Biochemist: The target is a putative 3-demethylubiquinone-9 3-methyltransferase domain protein from Pseudomonadota.

Target sequence: MNVNPYLFFQGQCEEALRFYADLLGGEILALLPYGPEGCQDMPEAKQDWIMHGCVKLDGTVLMGSDSPPDRYQAPTGLSVSLEVNDPGQAEKVFEALCDGGSVTMPMEETFWALRFGMATDRFGIPWMVNCPSPEAGCPE

Starting minibinder: SEEAVIRQAIEALEEEGIIGDGEYSAFAIEDNRFVIAAYYYDEDDDEDKVHESAVYVDKNDNVYVEFYDENGEYRRISFKLKQ

Modelled complex:
Amino acid sequence: MNVNPYLFFQGQCEEALRFYADLLGGEILALLPYGPEGCQDMPEAKQDWIMHGCVKLDGTVLMGSDSPPDRYQAPTGLSVSLEVNDPGQAEKVFEALCDGGSVTMPMEETFWALRFGMATDRFGIPWMVNCPSPEAGCPE
Amino acid sequence: SEEAVIRQAIEALEEEGIIGDGEYSAFAIEDNRFVIAAYYYDEDDDEDKVHESAVYVDKNDNVYVEFYDENGEYRRISFKLKQ
């Protein structure tokens, strides 16, 4: 049984998935465009928008597509939680996610994590980056 | 119906040689758009792999199926949905 996130964008799906694959060491499995006859609901010149894209990551698959403009909703009430076991790598990943985006919670040490931060990236995707403490799960 | 679209898209993919005897799944992404994921074991690379196809049905019951063929070339086929 696998749980795989599905992300929605407004024309940036290919850029976003390639960015995540590069950043997280993943492999692009598919980038299937709408094409010339793809969706009657798409405005003209949206043929290169992604109807379905997929990135293989270690232990999961990250998927996404470009929503028609009249159906897109920015994600709310959720975050993609990324666990990174090296604190230096967690800082680098978080900095990359913040580039062109916004910081929701600065990356810092907490009582449960060596590093923890929250950001919305430049594609509108909310992230948590967590580098767990070796003694995680035992708050005082 | 969504079941009829998915079933006929799977049949078309089987005829194209994209889907074989392995497991596959389908899900909707939005209204009239679907993904068909075909799971298989690649003996040459000794690993499990997935092939994903996209399906769109228009208001006139034309079904469009997109996929990469065995040579990695983008393909797009269509047919009229059979009721």

Every structure and outcome here is computed, not measured.

The first trial is p.Glu30Asp, in binder strand 1, where glutamate touches target Phe8 and hydrogen-bonds to Ser67. Would this swap improve our starting design?

Structural biologist: Yes, a predicted improvement, so it becomes the current lead. Asp30 makes no consistent target contact here, which leaves the gain unexplained.

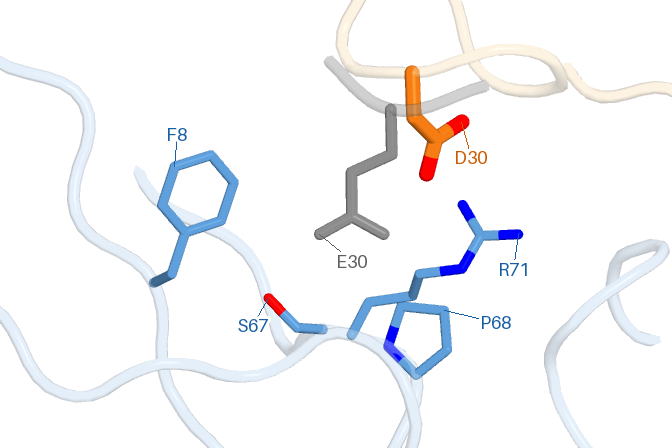
Binder p.Glu30Asp, with the old side chain gray, the new one orange, and target Phe8, Ser67 and Arg71 blue. Each close-up shows one of several predicted models, with close polar atoms joined by dashes; the description keeps to bonds found in a majority of the models.

Biochemist: Binder Ala54, in strand 3, rests against target Leu32. Is p.Ala54His a weaker or stronger partner?

Structural biologist: Much weaker, by prediction. The variant cannot be reliably placed on the target, perhaps because the ring needs more room than a methyl group.

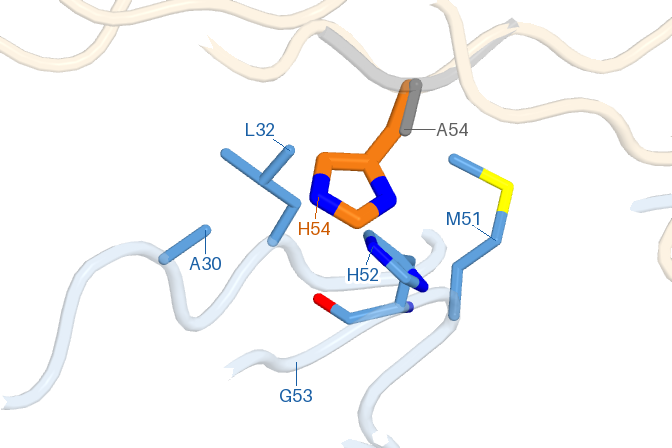
Binder p.Ala54His, overlaid on the earlier pose, with target Leu32, Met51 and His52.

Biochemist: Binder Glu66, in strand 4, lies against target Met51. Quick check on p.Glu66Ser: gain, loss, or wash?

Structural biologist: A predicted gain, and it stays. Ser66 only grazes target Leu32, Pro33 and Met51, while binder Ala54 now reaches that methionine. Removing a charge from these nonpolar surroundings probably helps.

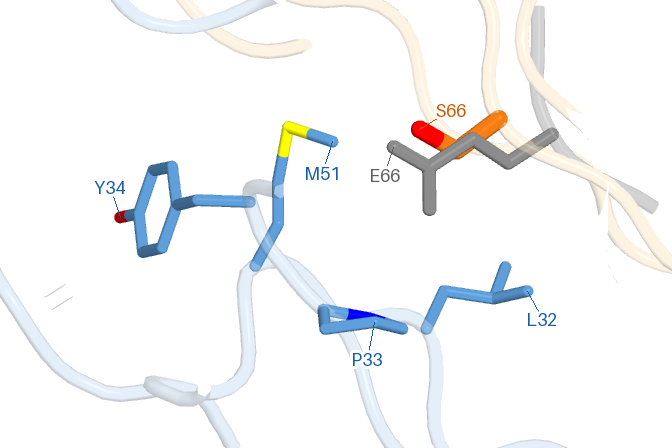
Binder p.Glu66Ser with target Leu32, Pro33 and Met51.

Biochemist: Binder Tyr68, in strand 4, touches target Leu31 and Leu32 and hydrogen-bonds to the Leu31 backbone. Binder Arg76, in strand 5, salt-bridges target Glu37. In which direction do p.Tyr68Ser and p.Arg76Tyr together push binding?

Structural biologist: Upward, as modelled, and both carry forward. Ser68 merely brushes target Leu32, but Tyr76 lies along target Pro33, Gly35 and Pro36. Proline rings and exposed glycine backbone plausibly suit an aromatic face, though this trial cannot divide the credit.

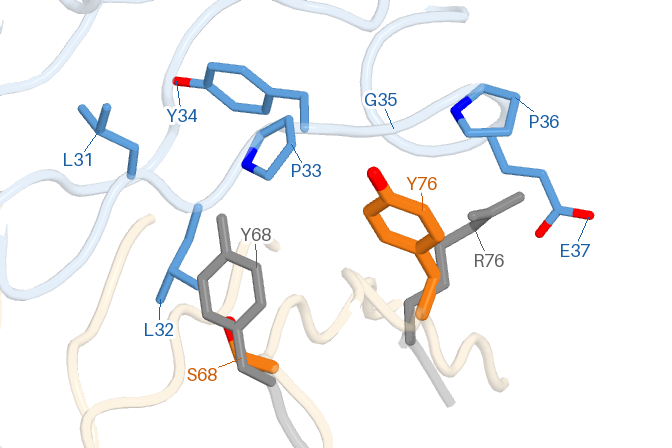
Binder p.Tyr68Ser and p.Arg76Tyr with target Leu31 through Glu37.

Biochemist: Would p.Tyr76Arg alone, taking the ring off that proline-rich patch, hurt the binder's grip?

Structural biologist: Yes, it is expected to weaken binding, so Tyr76 stays. Arginine regains the salt bridge to target Glu37 and hydrogen-bonds to the Tyr34 and Gly38 backbones. Those polar contacts may not repay the cost of shedding water and losing the ring's packing.

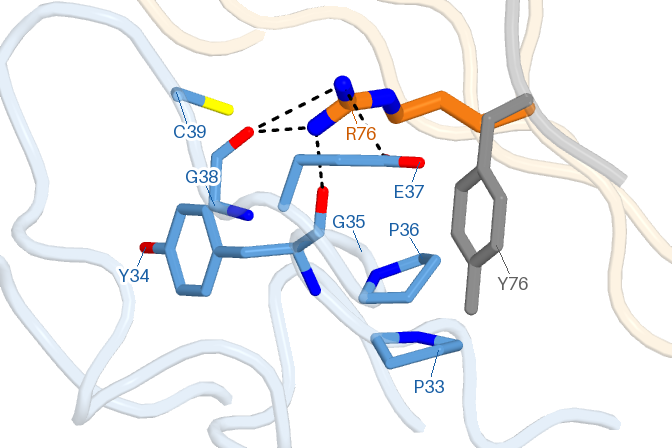
Binder p.Tyr76Arg with target Pro33, Tyr34, Glu37 and Gly38.

Biochemist: Now p.Tyr76Arg removes the same ring alongside p.Glu70Asp, at a binder loop position with no lasting target contact. Does this variant or the current lead bind more strongly?

Structural biologist: The current lead, by prediction. Asp70 stays off the target, while Arg76 touches target Gly35 and bonds to the same backbone groups. Losing Tyr76 is the likelier cause, since that alone is unfavorable.

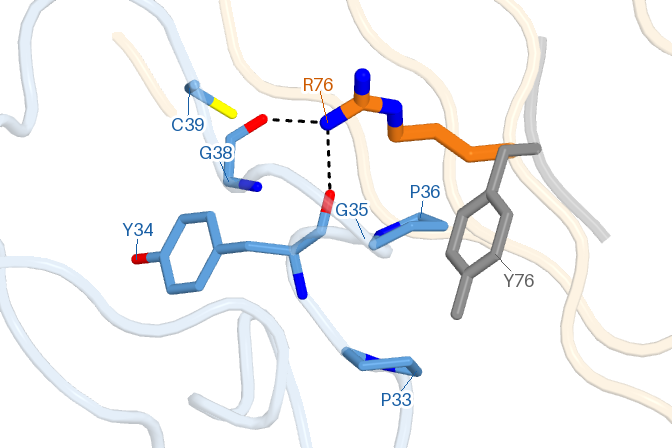
Binder p.Tyr76Arg with target Tyr34, Gly35 and Gly38.

Biochemist: Binder Ala38, in strand 2, has no regular partner on the target. Would adopting p.Ala38Ile improve our hit?

Structural biologist: No, it is computed to be a lateral change and is not kept. Ile38 does not engage the target either, which probably explains why the extra bulk adds nothing.

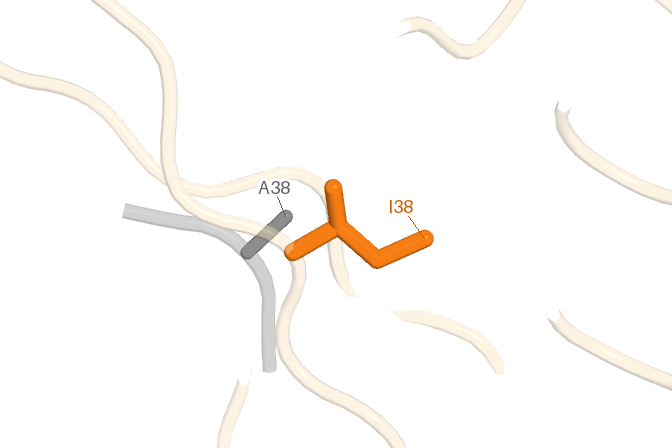
Binder p.Ala38Ile, with no target residue near enough to draw.

Biochemist: In the current lead, binder Asp30 now salt-bridges target Arg71, and binder Glu52, in strand 3, hydrogen-bonds to target His52. Does p.Asp30Arg with p.Glu52Ser make a weaker or stronger partner?

Structural biologist: Far weaker in the prediction, and the binder shifts position. Ser52 keeps the histidine bond. Arg30 takes over the hydrogen bonds that binder Arg33 made to target Tyr34 and Ser65, and brings positive charge close to target Arg71. Repulsion and competition are plausible causes, but Ser52 may share the blame.

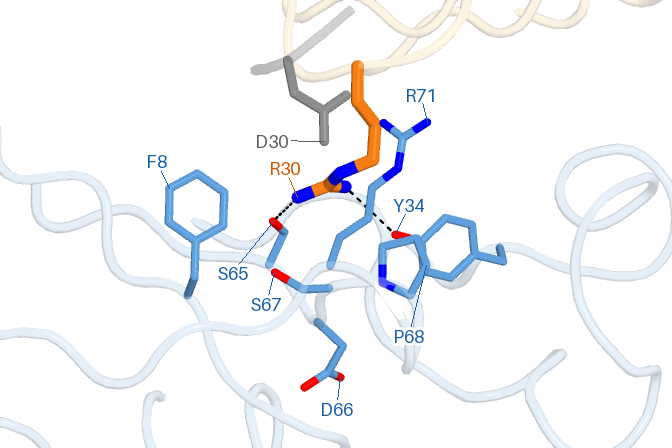
Binder p.Asp30Arg with target Tyr34, Ser65, Pro68 and Arg71.

Biochemist: Binder Ser66 currently touches target Met51 and hydrogen-bonds to the Pro33 backbone, while binder Tyr76 covers the proline-rich patch. Are p.Ser66Glu and p.Tyr76Arg together a gain, loss, or wash?

Structural biologist: A large predicted loss. Glu66 touches target Met51 without that backbone bond, and Arg76 trades ring packing for polar contacts with target Tyr34 and Glu37. Both probably contribute, as each residue also fares worse when compared singly.

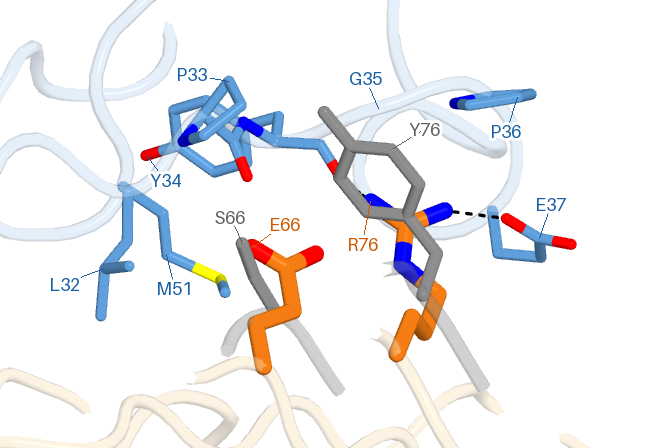
Binder p.Ser66Glu and p.Tyr76Arg with target Pro33, Tyr34, Glu37 and Met51.

Biochemist: Binder Tyr56, in strand 3, contacts target Tyr34, Gly38, Met42 and Met51 and hydrogen-bonds to Asp41. Binder Ile10, in helix 1, is off the interface. Which way do p.Ile10Val and p.Tyr56Lys move binding?

Structural biologist: Upward, by prediction, and both join the current lead. Lys56 still lies against target Tyr34 and Met51, hydrogen-bonds to the Gly38 backbone and salt-bridges Asp41. A nonpolar stem with a positive tip seems well suited there. Val10 remains off the interface, though an indirect contribution is possible.

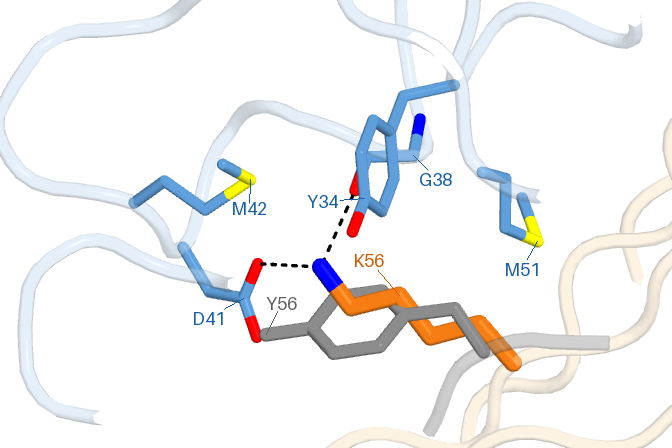
Binder p.Tyr56Lys with target Tyr34, Gly38, Asp41 and Met51.

Biochemist: Binder Asp58, in strand 3, sits near the like charge of target Asp41, and binder Ser66 bonds to the target's Pro33 backbone. Would p.Asp58Glu with p.Ser66Tyr hurt the grip?

Structural biologist: Yes, modelled binding falls sharply. Glu58 touches target Asp41, still acid against acid. Tyr66 contacts target Leu32, Pro33, Tyr34 and Met51, but binder Ala54 loses target Leu32 and binder Lys56 loses target Met51. The ring may crowd out its neighbors, and the longer acid may add repulsion.

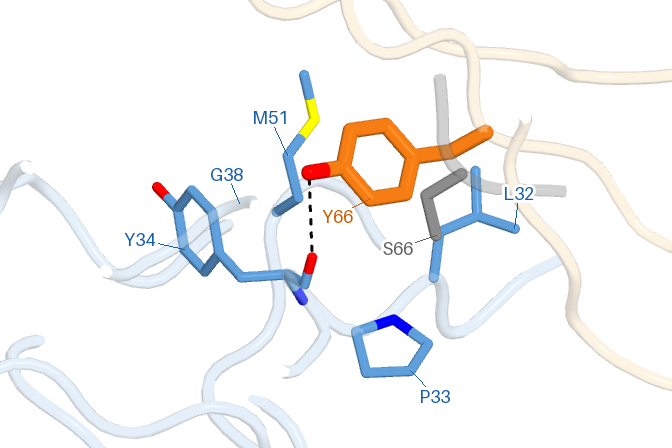
Binder p.Ser66Tyr with target Leu32, Pro33, Tyr34 and Met51.

Biochemist: Binder Ile29, in strand 1, nestles against target Tyr6, Phe8 and His52, while binder Lys56 pairs with target Asp41. How does p.Ile29Leu plus p.Lys56Tyr rank against the current lead?

Structural biologist: The current lead is predicted to bind far more strongly. Leu29 retains only target Tyr6, and Tyr56 offers target Asp41 a hydrogen bond in place of a salt bridge. Both isoleucine's branching and lysine's charge may matter.

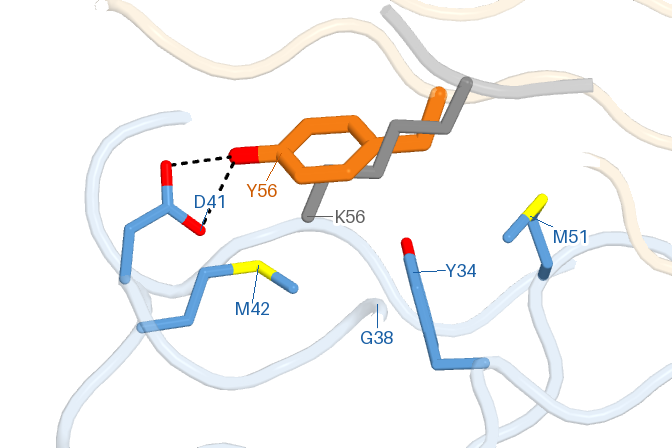
Binder p.Lys56Tyr with target Asp41, Met42 and Met51.

Biochemist: Binder Ile29 holds that same aromatic cluster, and binder Asp31, in a loop, salt-bridges target Arg71. Would switching to p.Ile29His with p.Asp31Glu be an improvement?

Structural biologist: No, a predicted setback. His29 hydrogen-bonds to target Tyr6 but loses Phe8 and His52, and Glu31 hardly meets target Arg71. Poorer nonpolar fit, a misplaced charge, or both could be responsible.

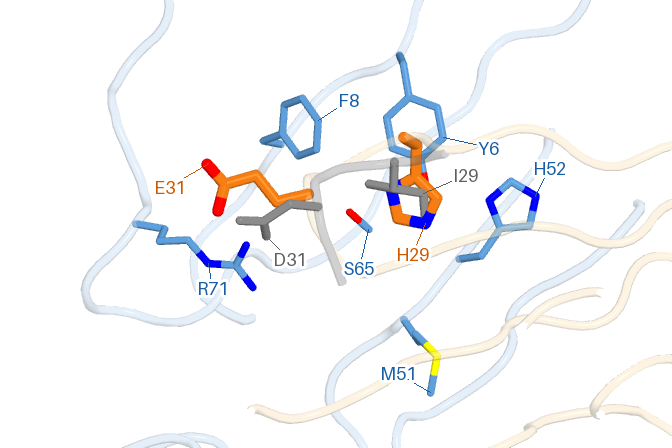
Binder p.Ile29His and p.Asp31Glu with target Tyr6, Phe8, His52 and Arg71.

Biochemist: Binder Glu47, in strand 3, makes no persistent target contact. Is p.Glu47Asp a weaker or stronger partner?

Structural biologist: Neither, as computed, so Glu47 stays. Aspartate keeps the charge and also finds no partner, so the target presumably sees little difference.

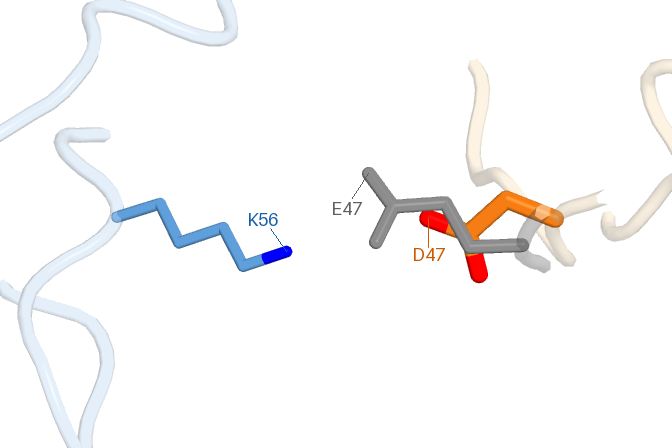
Binder p.Glu47Asp with target Lys56.

Biochemist: Binder Ala54 now sits against target Leu32 and Met51. Is p.Ala54Gln a gain, loss, or wash?

Structural biologist: A heavy predicted loss, with no trustworthy bound arrangement. Flexible glutamine fares badly just as histidine does, suggesting a tight nonpolar space that rejects larger polar groups.

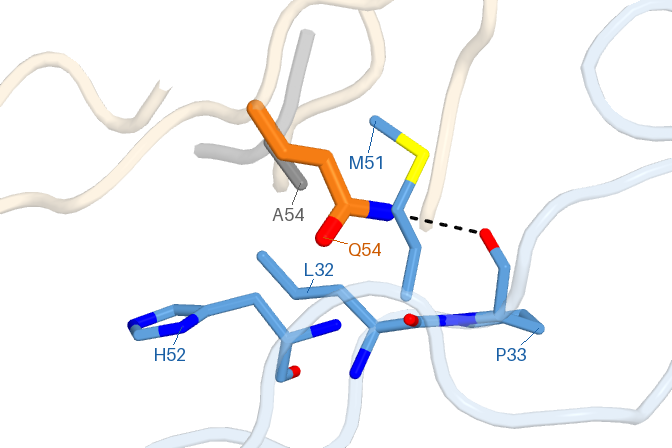
Binder p.Ala54Gln with target Leu32, Pro33, Met51 and His52.

Biochemist: In strand 5, binder Tyr74 touches target Leu31 and Pro33 and hydrogen-bonds to the Leu31 backbone. Binder Ser78 hydrogen-bonds to target Glu37. Where do p.Tyr74Trp and p.Ser78Ala push binding?

Structural biologist: Nowhere; predicted binding stays about level, and neither is kept. Both hydrogen bonds disappear, while Trp74 covers target Pro33 and Gly35. Either those bonds are worth little or the larger ring compensates.

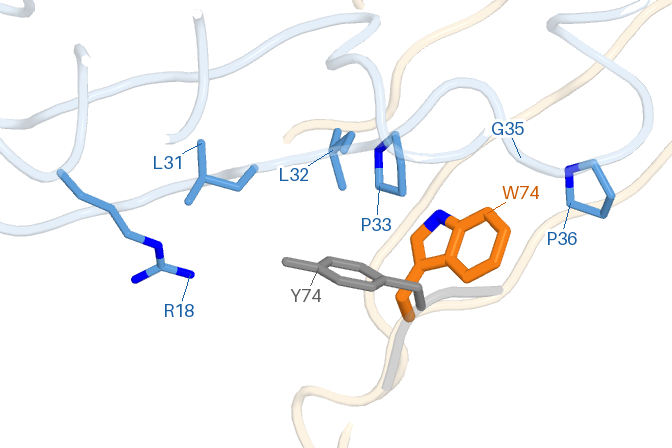
Binder p.Tyr74Trp with target Leu31, Pro33 and Gly35.

Biochemist: Binder Lys56 engages target Tyr34, Gly38, Asp41 and Met51, with binder Asp58 near that same aspartate. Would p.Lys56Gly with p.Asp58His loosen the grip?

Structural biologist: Yes, severely, by prediction, and no dependable placement emerges. Glycine removes lysine's packing and charge and may destabilize the strand, though histidine's part cannot be separated.

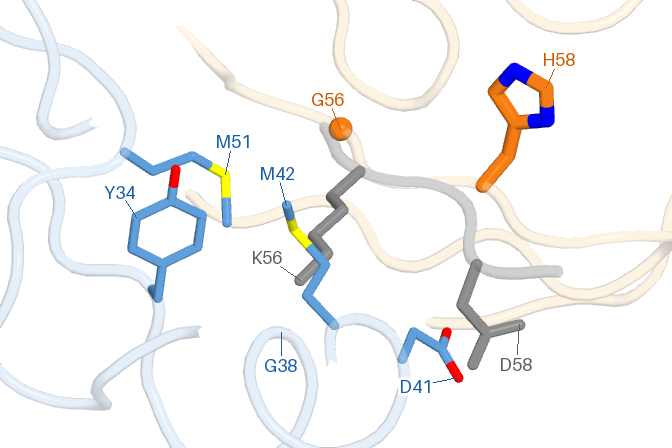
Binder p.Lys56Gly and p.Asp58His with target Tyr34, Gly38, Asp41 and Met51.

Biochemist: Which design is best overall?

Structural biologist: The one carrying the mutations p.Ile10Val, p.Glu30Asp, p.Tyr56Lys, p.Glu66Ser, p.Tyr68Ser and p.Arg76Tyr. It is predicted to be far better than the start, with a confidently modelled interface.

Final sequence: SEEAVIRQAVEALEEEGIIGDGEYSAFAIDDNRFVIAAYYYDEDDDEDKVHESAVKVDKNDNVYVSFSDENGEYRYISFKLKQ

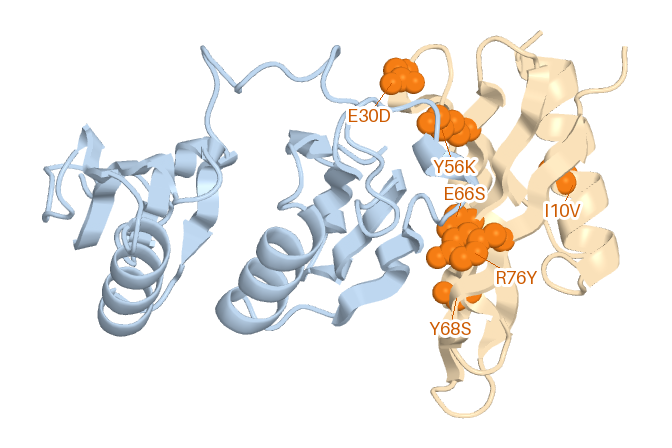
The final complex, with the target pale blue, the binder pale orange, and side chains that differ from the start as orange spheres.

Biochemist: What does this target want from a binder?

Structural biologist: The predictions favor a sheet with small central side chains, binder Ala54 and Ser66, facing target Leu32, Pro33 and Met51. Larger residues pack around them: binder Ile29 against target Tyr6, Phe8 and His52, and aromatic rings at binder positions 74 and 76 along target Leu31 to Pro36.

They also favor complementary charges, with binder Lys56 at target Asp41 and binder Asp30 and Asp31 at target Arg71, although the evidence for these charges and for Ile29 comes from paired mutations. Binder Arg33, bonded to target Tyr34 and Ser65, looks worth preserving but is never itself mutated.

On the binder, avoid larger polar residues at 54, glutamate at 66 and arginine at 76, and probably also bulk at 66, positive charge at 30 and glycine at 56. Extra contacts alone do not guarantee better predicted binding.